Mutating a minibinder against a DUF192 domain

The target is a DUF192 domain-containing protein from Rhodobacterales.

Target sequence: MVEKPDAVICQDDVVWLRGGWGRARFRVEVADEPAEQQLGLMFREDMPASSGMLFVYPEPRPASFWMENTLIPLDMLFFDDTGSLIRVHENAVPLDRTPLPGGDNVKAVLEVSAGMARALGILGVENESPGDAVIAHPSFDSTRTVFSCAGE

Starting minibinder: NEELEKKVDERFEEFEELAEKIIEEKKKGSEKYEELKEELLEELVEFLAEYFEDEDEKIEDYYKRMKNAMGEPEAAKMFLEILKMMVLDRIRKQ

Here is the predicted structure of the unmutated complex.
Amino acid sequence: MVEKPDAVICQDDVVWLRGGWGRARFRVEVADEPAEQQLGLMFREDMPASSGMLFVYPEPRPASFWMENTLIPLDMLFFDDTGSLIRVHENAVPLDRTPLPGGDNVKAVLEVSAGMARALGILGVENESPGDAVIAHPSFDSTRTVFSCAGE
Amino acid sequence: NEELEKKVDERFEEFEELAEKIIEEKKKGSEKYEELKEELLEELVEFLAEYFEDEDEKIEDYYKRMKNAMGEPEAAKMFLEILKMMVLDRIRKQ
Repeated sequence: MVEKPDAVICQDDVVWLRGGWGRARFRVEVADEPAEQQLGLMFREDMPASSGMLFVYPEPRPASFWMENTLIPLDMLFFDDTGSLIRVHENAVPLDRTPLPGGDNVKAVLEVSAGMARALGILGVENESPGDAVIAHPSFDSTRTVFSCAGE
Repeated sequence: NEELEKKVDERFEEFEELAEKIIEEKKKGSEKYEELKEELLEELVEFLAEYFEDEDEKIEDYYKRMKNAMGEPEAAKMFLEILKMMVLDRIRKQ
């Protein structure tokens, strides 16, 4: 018998993260169109600690990110279509154009302020890879997710 | 709507030309740098308001980011090209 995890109330501008460390809520801007994704957080001077940007693809795909024209340091969290974390790049360096690969089956990427993944406990004591997080957001298909939205 | 897209292309060419002029004035240490920068930002915001109706927060965000992009010449052009694509996308959806 399969049991669903506890659900949360979802909104387009909010993501929930969950792991053994607890739950966290971020207010997000969603980038789900090519121009929005190209722009991302370029040229932003700051971002509130509980805010981020969620990049969403129509279907899982290979993804690689970088910090071109990005002025604030970020943590990048890559998720598959079940909402499970598949890669973390912590403390991405502003303006660094070195590609940061996220994996082959990326459904979404969450960018938050640098240090948030570690502060939440996502990386554990031993810097475990890929880390301990699942995400809930309306852009995921609830029939595939580990961490689901209540009531849609 | 080829006509509207052409006007958008031409307007962004003007923005890019002004950005180039601003960069030249900055290199010279000219007093005109701040005046031209303010002119570009005001004209850009006014133009974007036609396409981002009821999105004042987004327009203000683009204003601030354009200001930051103008610290580097190639960055300013890149930002303007991305904004042009966003405007064209909105036109094409209507």

All structures and binding outcomes here are computed predictions, and none has been measured.

Problem 1. The starting design is the incumbent, the best so far. Its Asp61 and Lys93 form salt bridges with target Arg44 and Glu33 respectively, and its Phe79 rests against target Leu39 and Phe43. What follows from mutating Asp61 to Glu, Phe79 to Tyr and Lys93 to Asp?

Solution. The candidate is predicted to bind much more weakly, with no reliable placement on the target. Asp93 would bring like charges together, and Tyr79 would add a hydroxyl to a greasy patch, but neither is tested alone.

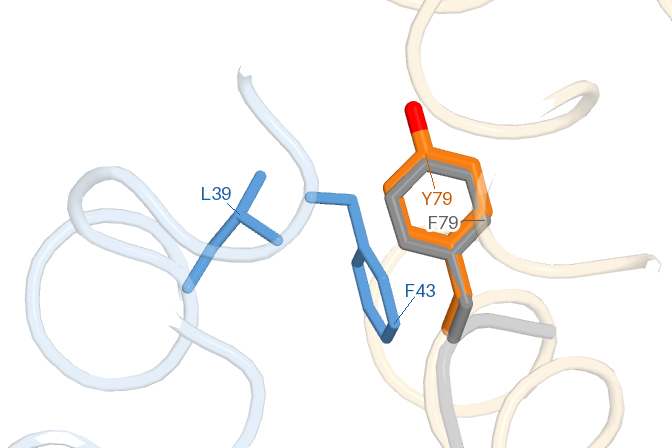
Phe79 to Tyr beside target Leu39 and Phe43, with the old side chain gray, the new one orange and target residues blue. Dashes in these pictures mark polar contacts in a single prediction; the discussion ignores those that don't recur across predictions.

Problem 2. Binder Arg65, on helix 3, contacts target Leu39, Phe43 and Arg44 and hydrogen-bonds to the backbone of Gly40 and Met42. On helix 4, Met85 grazes target Ala35 and Gln38. How do Arg65 to Lys, Phe79 to Leu and Met85 to Ala fare?

Solution. The calculation strongly disfavors them. Lys65 loses the bond to target Gly40 and the packing against Arg44, while Leu79 no longer reaches Leu39. Lysine probably cannot replace arginine's branched array of hydrogen-bond donors, though the blame may be shared.

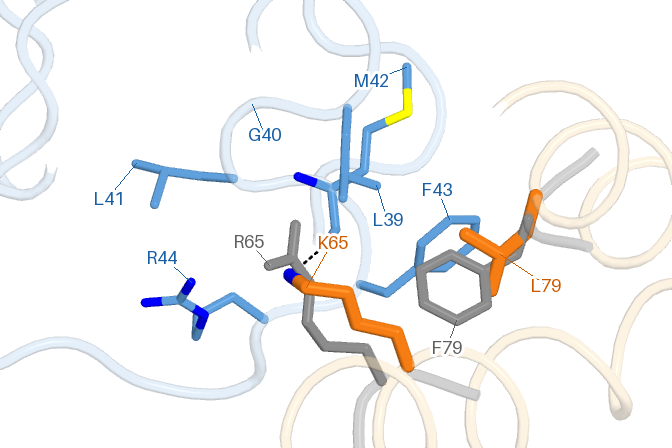
Arg65 to Lys and Phe79 to Leu, with target Leu39 through Arg44.

Problem 3. Binder Ala69, on helix 3, lies against target Phe43. What does Ala69 to Gln do alone?

Solution. It is predicted to be very harmful, leaving no trustworthy bound model. The space beside the target's ring probably suits a small side chain.

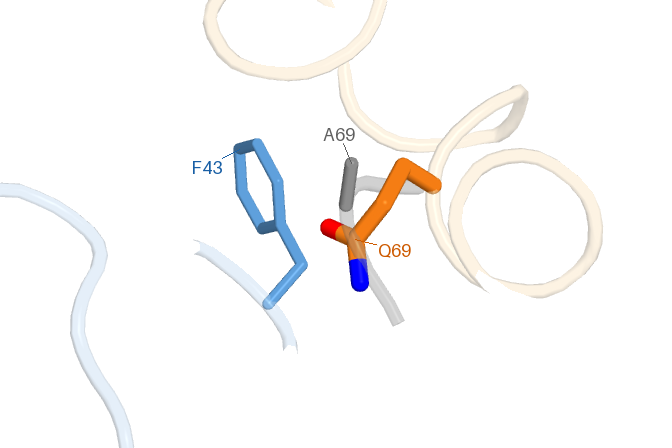
Ala69 to Gln beside target Phe43.

Problem 4. Binder Tyr62 brushes target Leu39, Phe79 meets Leu39 and Phe43, and Met86 covers the target helix at Ala35, Glu36 and Leu39. What about Tyr62 to Phe, Phe79 to Leu and Met86 to Lys?

Solution. A far weaker binder is expected, and its position is uncertain. A smaller residue at 79 and a charge at 86 may both erode the hydrophobic cover over target Leu39.

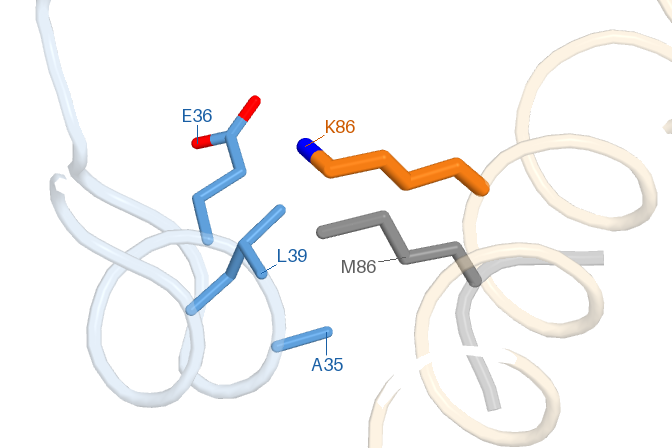
Met86 to Lys, with target Ala35, Glu36 and Leu39.

Problem 5. Binder Ile22, on helix 1, makes no lasting target contact, Ala75 touches target Phe43, and Met85 skims Ala35 and Gln38. How do Ile22 to Val, Ala75 to Lys and Met85 to Asn compare?

Solution. This candidate is predicted to bind more tightly and becomes the incumbent, carrying all three mutations forward. Lys75 still meets target Phe43, plausibly through its hydrocarbon stem, and Asn85 grazes Ala35. Binder Asn68 gains a hydrogen bond to target Glu45. No single mutation can be credited.

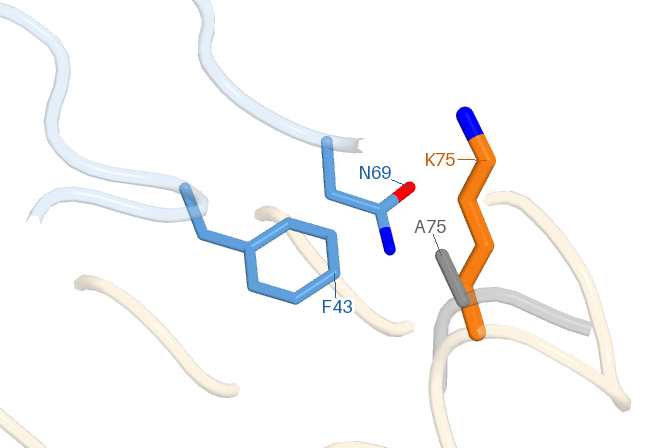
Ala75 to Lys, with target Phe43 and Asn69.

Problem 6. Binder Asn68 hydrogen-bonds to target Glu45 and the Phe43 backbone and touches Leu71. Arg65 holds the same target loop, and Lys75 meets Phe43. What comes of Arg65 to Asn, Asn68 to Ile and Lys75 to Asn?

Solution. Binding is predicted to be much weaker, and no dependable complex emerges. Asparagine likely lacks the reach of Arg65, and isoleucine's side chain cannot hydrogen-bond.

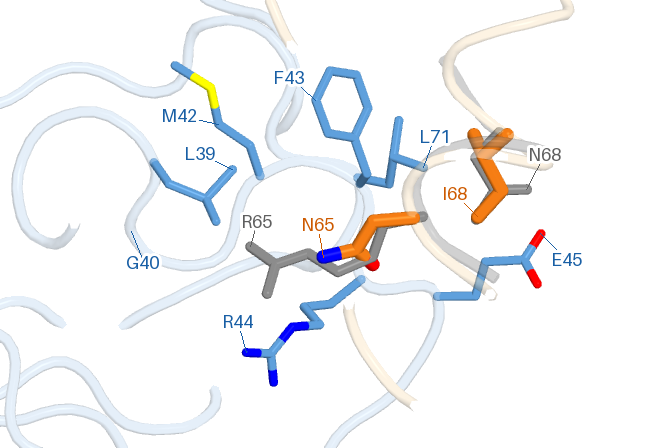
Arg65 to Asn and Asn68 to Ile, with target Gly40, Met42, Phe43 and Glu45.

Problem 7. Binder Ala69 touches target Phe43, Asn85 grazes Ala35, and Asp89 sits near the similarly charged Glu33. What is the effect of Ala69 to Ile, Asn85 to His and Asp89 to Glu?

Solution. The set is predicted to be harmful. Glu89 gains packing and a backbone hydrogen bond at target Ala35, which His85 only brushes. Ile69 still touches target Phe43, but binder Asn68 loses its packing against Phe43 and Leu71, suggesting crowding at 69.

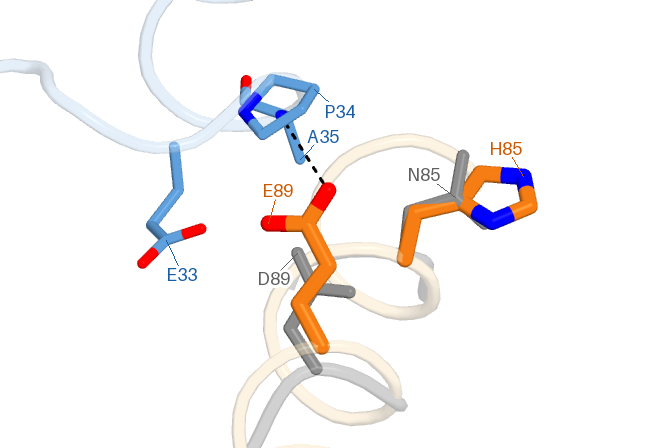
Asp89 to Glu and Asn85 to His, with target Glu33, Pro34 and Ala35.

Problem 8. In the incumbent, Met78 on helix 4 contacts target Phe43 and Asn69. How does Met78 to Lys fare alone?

Solution. The calculation favors it, and Lys78 joins the incumbent. It exchanges those contacts for a salt bridge with target Glu68. A positive charge apparently suits this acidic spot better than a hydrophobic tip.

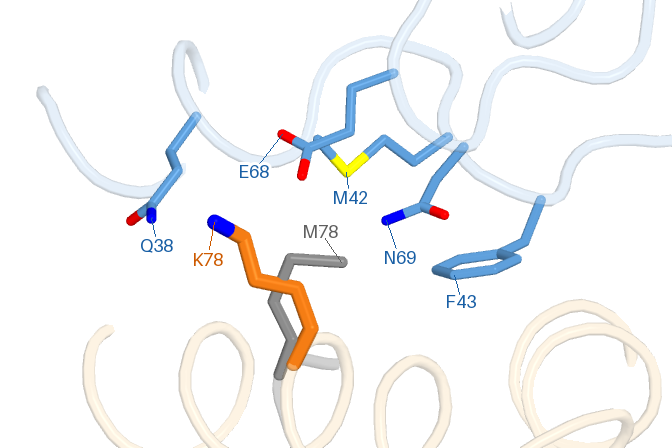
Met78 to Lys, with target Phe43, Glu68 and Asn69.

Problem 9. Binder Phe79, Ile82 and Met86 all touch target Leu39, with Ile82 also meeting Gln38. What happens with Phe79 to Trp, Ile82 to Val and Met86 to Ala?

Solution. The candidate is expected to be a much weaker binder and cannot be placed with confidence. Enlarging one residue while shrinking two probably spoils the fit despite the similar chemistry.

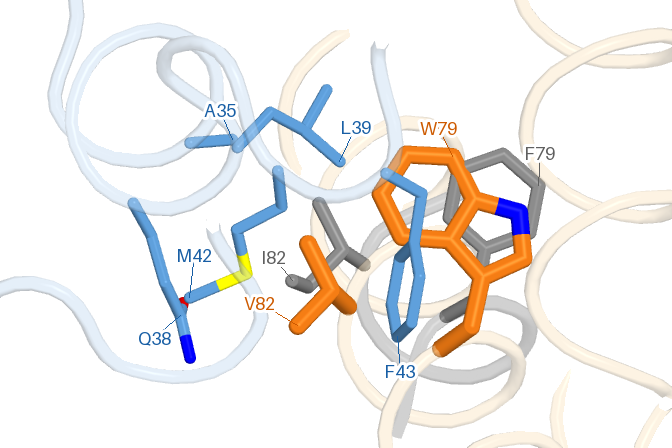
Ile82 to Val and Phe79 to Trp, with target Gln38, Leu39 and Phe43.

Problem 10. Binder Ala69 meets target Phe43, while Asp89 and Lys93 face Glu33, the lysine in a salt bridge. How do Ala69 to Ile, Asp89 to Ser and Lys93 to Leu perform?

Solution. They are heavily disfavored by the calculation. Ser89 and Leu93 fall out of contact, removing the attraction along with the repulsion. Ile69 touches target Phe43, but binder Asn68 loses its packing there and its bond to Glu45, again suggesting crowding. A new salt bridge from binder Lys58 to target Glu36 does not compensate.

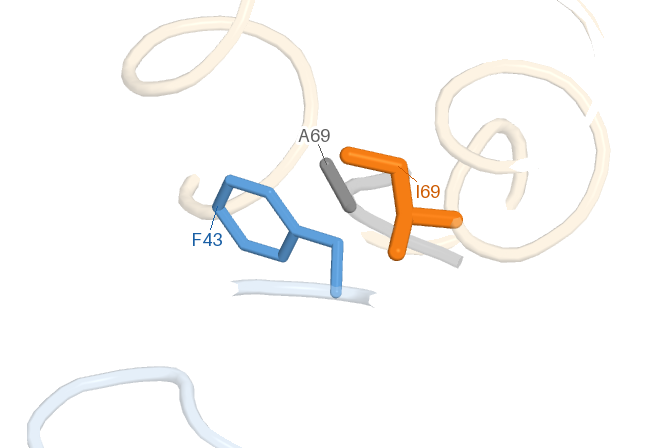
Ala69 to Ile beside target Phe43.

Problem 11. Binder Asp61 pairs with target Arg44, Tyr62 skims Leu39, and Ile82 rests on Gln38 and Leu39. What about Asp61 to Asn, Tyr62 to Asn and Ile82 to Leu?

Solution. Predicted binding is far weaker. Asn62 and Leu82 keep their partners, but neutral Asn61 merely touches target Arg44, and binder Asn68 loses its bond to Glu45. The missing salt bridge is a plausible contributor.

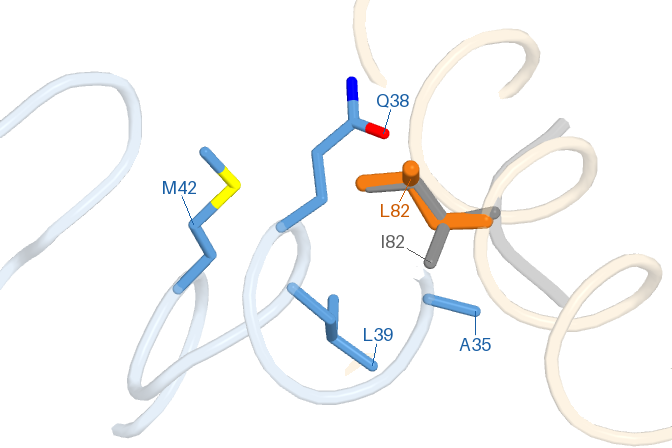
Ile82 to Leu, with target Ala35, Gln38, Leu39 and Met42.

Problem 12. Binder Ala69 and Lys75 both contact target Phe43, and Ile82 meets Gln38 and Leu39. What results from Ala69 to Met, Lys75 to Tyr and Ile82 to Val?

Solution. The combination is predicted to be very harmful. The binder settles differently: Tyr75 reaches target Met42 and hydrogen-bonds to Glu68, while Val82 trades Gln38 for Ala35 and Glu36. Binder Arg65 loses target Leu39, and Asn68 loses packing against Glu45 and Leu71. Extra bulk around Phe43 may displace the binder.

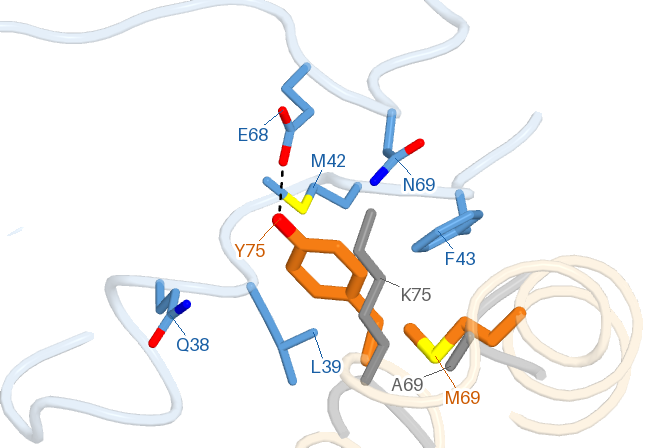
Lys75 to Tyr and Ala69 to Met near target Met42, Phe43 and Glu68, with the old binder overlaid on the new pose.

Problem 13. Binder Asn68 bonds to target Glu45 and the Phe43 backbone, Lys75 touches Phe43, and Lys78 pairs with Glu68. How do Asn68 to Asp, Lys75 to Arg and Lys78 to Arg compare?

Solution. A much weaker binder is expected. Both arginines preserve the lysines' contacts, but Asp68 loses the hydrogen bonds and puts a negative charge beside target Glu45, making it the likeliest cause. Binder Arg65 also slips off target Phe43.

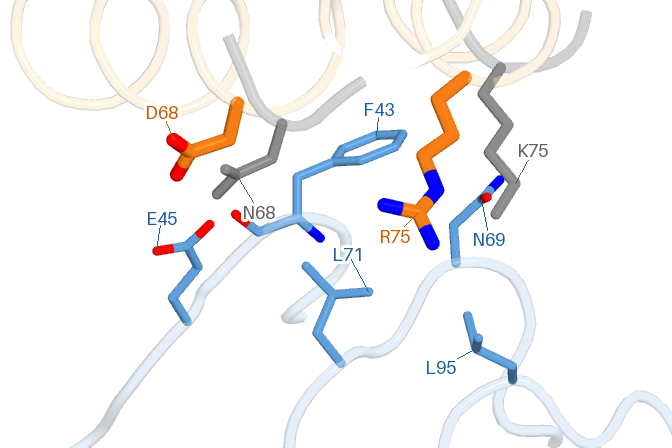
Asn68 to Asp and Lys75 to Arg, with target Phe43, Glu45 and Leu71.

Problem 14. Binder Asp89 lies near target Glu33, another acid. What does Asp89 to Glu do by itself?

Solution. It is predicted to be harmless but no improvement, so Asp89 stays. Glu89 touches target Ala35 and bonds to its backbone, yet remains near Glu33. The added contacts bring no evident benefit, which suggests that the loss in Problem 7 came from Ile69 or His85.

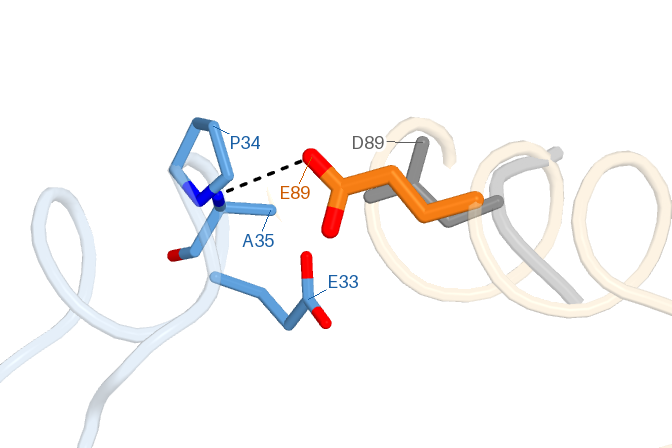
Asp89 to Glu, with target Glu33, Pro34 and Ala35.

Problem 15. Binder Lys78 pairs with target Glu68, Ile82 meets Gln38 and Leu39, and Asn85 brushes Ala35 and Gln38. What follows from Lys78 to Met, Ile82 to Val and Asn85 to Met?

Solution. The candidate is predicted to bind far more weakly. Met78 returns to target Phe43 and gives up the salt bridge, which probably explains part of the drop. Val82 keeps its partners with a smaller side chain, and Met85 only grazes Ala35.

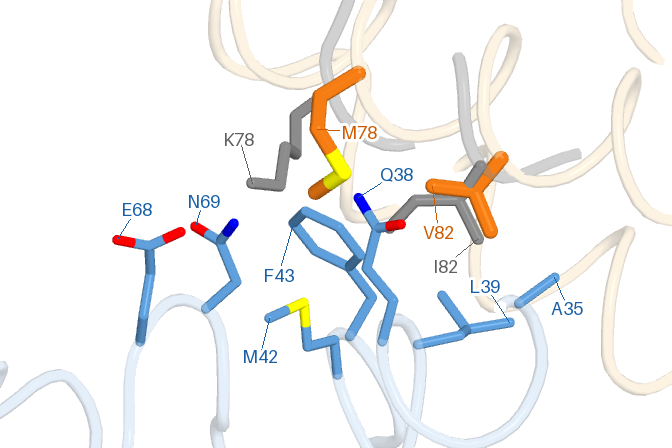
Ile82 to Val and Lys78 to Met, with target Gln38, Leu39, Phe43 and Glu68.

Problem 16. Binder Glu20, on helix 1, and Glu72, in a loop, have no persistent target contacts, while Asn85 skims target Ala35 and Gln38. How do Glu20 to Lys, Glu72 to Ala and Asn85 to Thr fare?

Solution. They are predicted to be helpful, and all enter the incumbent. Thr85 now sits against target Ala35, while Lys20 and Ala72 stay clear. Closer packing may help, as may less negative charge near an acidic surface, but the effects are not separated.

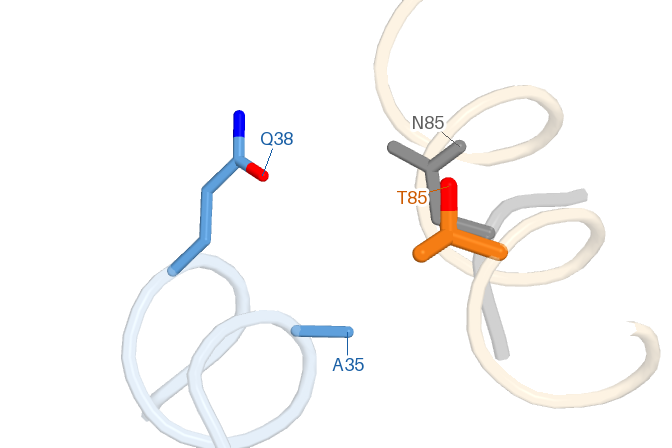
Asn85 to Thr, with target Ala35 and Gln38.

Problem 17. Binder Tyr62 grazes target Leu39, Arg65 bonds to the Gly40 and Met42 backbone, and Lys75 touches Phe43. What about Tyr62 to Met, Arg65 to Trp and Lys75 to Phe?

Solution. The calculation strongly disfavors this candidate and finds no convincing bound arrangement. Tryptophan probably cannot reproduce arginine's hydrogen bonds, and the new rings may crowd target Phe43.

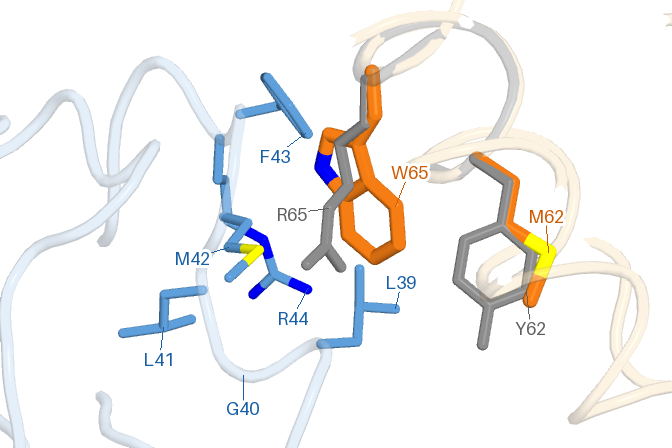
Arg65 to Trp and Tyr62 to Met, overlaid on the earlier design's pose, with target Leu39 through Arg44.

Problem 18. Binder Ile23 on helix 1, Phe52 in a loop and Arg90 on helix 4 make no consistent target contact. What comes of Ile23 to Val, Phe52 to Tyr and Arg90 to Lys?

Solution. Predicted binding is about unchanged, and the incumbent stays. These conservative replacements also remain out of contact, which likely explains their tolerance, although binder Met86 stops touching target Glu36.

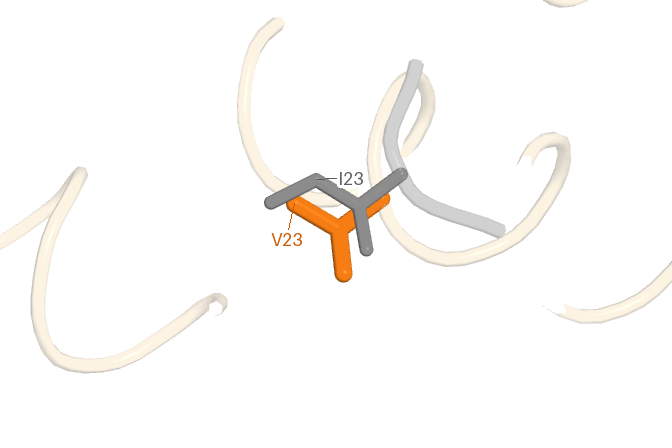
Ile23 to Val, with no target residue near enough to draw.

The overall best is the candidate from Problem 16, which has a confidently modelled interface and is predicted to bind much more tightly than the start. It carries Glu20 to Lys, Ile22 to Val, Glu72 to Ala, Ala75 to Lys, Met78 to Lys and Met85 to Thr.

Final sequence: NEELEKKVDERFEEFEELAKKVIEEKKKGSEKYEELKEELLEELVEFLAEYFEDEDEKIEDYYKRMKNAMGAPEKAKKFLEILKTMVLDRIRKQ

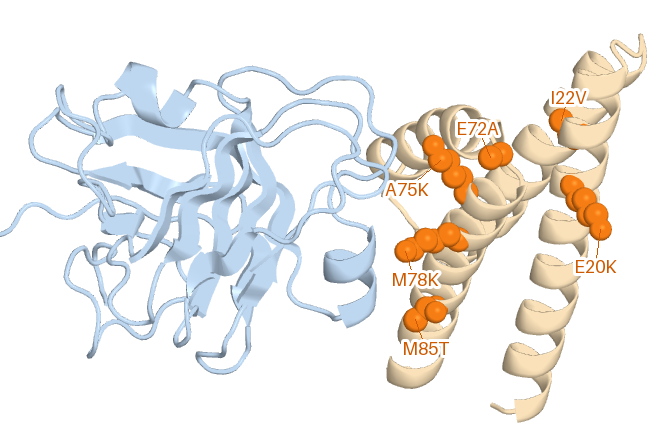
The final complex, with the target pale blue, the binder pale orange and side chains that differ from the start as orange spheres.

The predictions favor a binder that covers target Leu39 and Phe43 with closely fitting hydrophobic side chains: Phe79, Ile82 and Met86 on helix 4, and a small Ala69 on helix 3. Along the neighboring target loop, they favor the hydrogen-bond donors Arg65 and neutral Asn68. Around this center they favor opposite charges, with binder Asp61 facing target Arg44, Lys78 facing Glu68 and Lys93 facing Glu33. Binder Lys75 against target Phe43 and Thr85 against Ala35 also belong to favored combinations.

The calculations argue against enlarging binder position 69, replacing Arg65, resizing the hydrophobic residues, breaking the salt bridges, or adding acids opposite target Glu33 and Glu45. Most of this advice rests on grouped mutations; the firmest predicted preferences, each isolated by a single mutation, are alanine over glutamine at 69 and lysine over methionine at 78.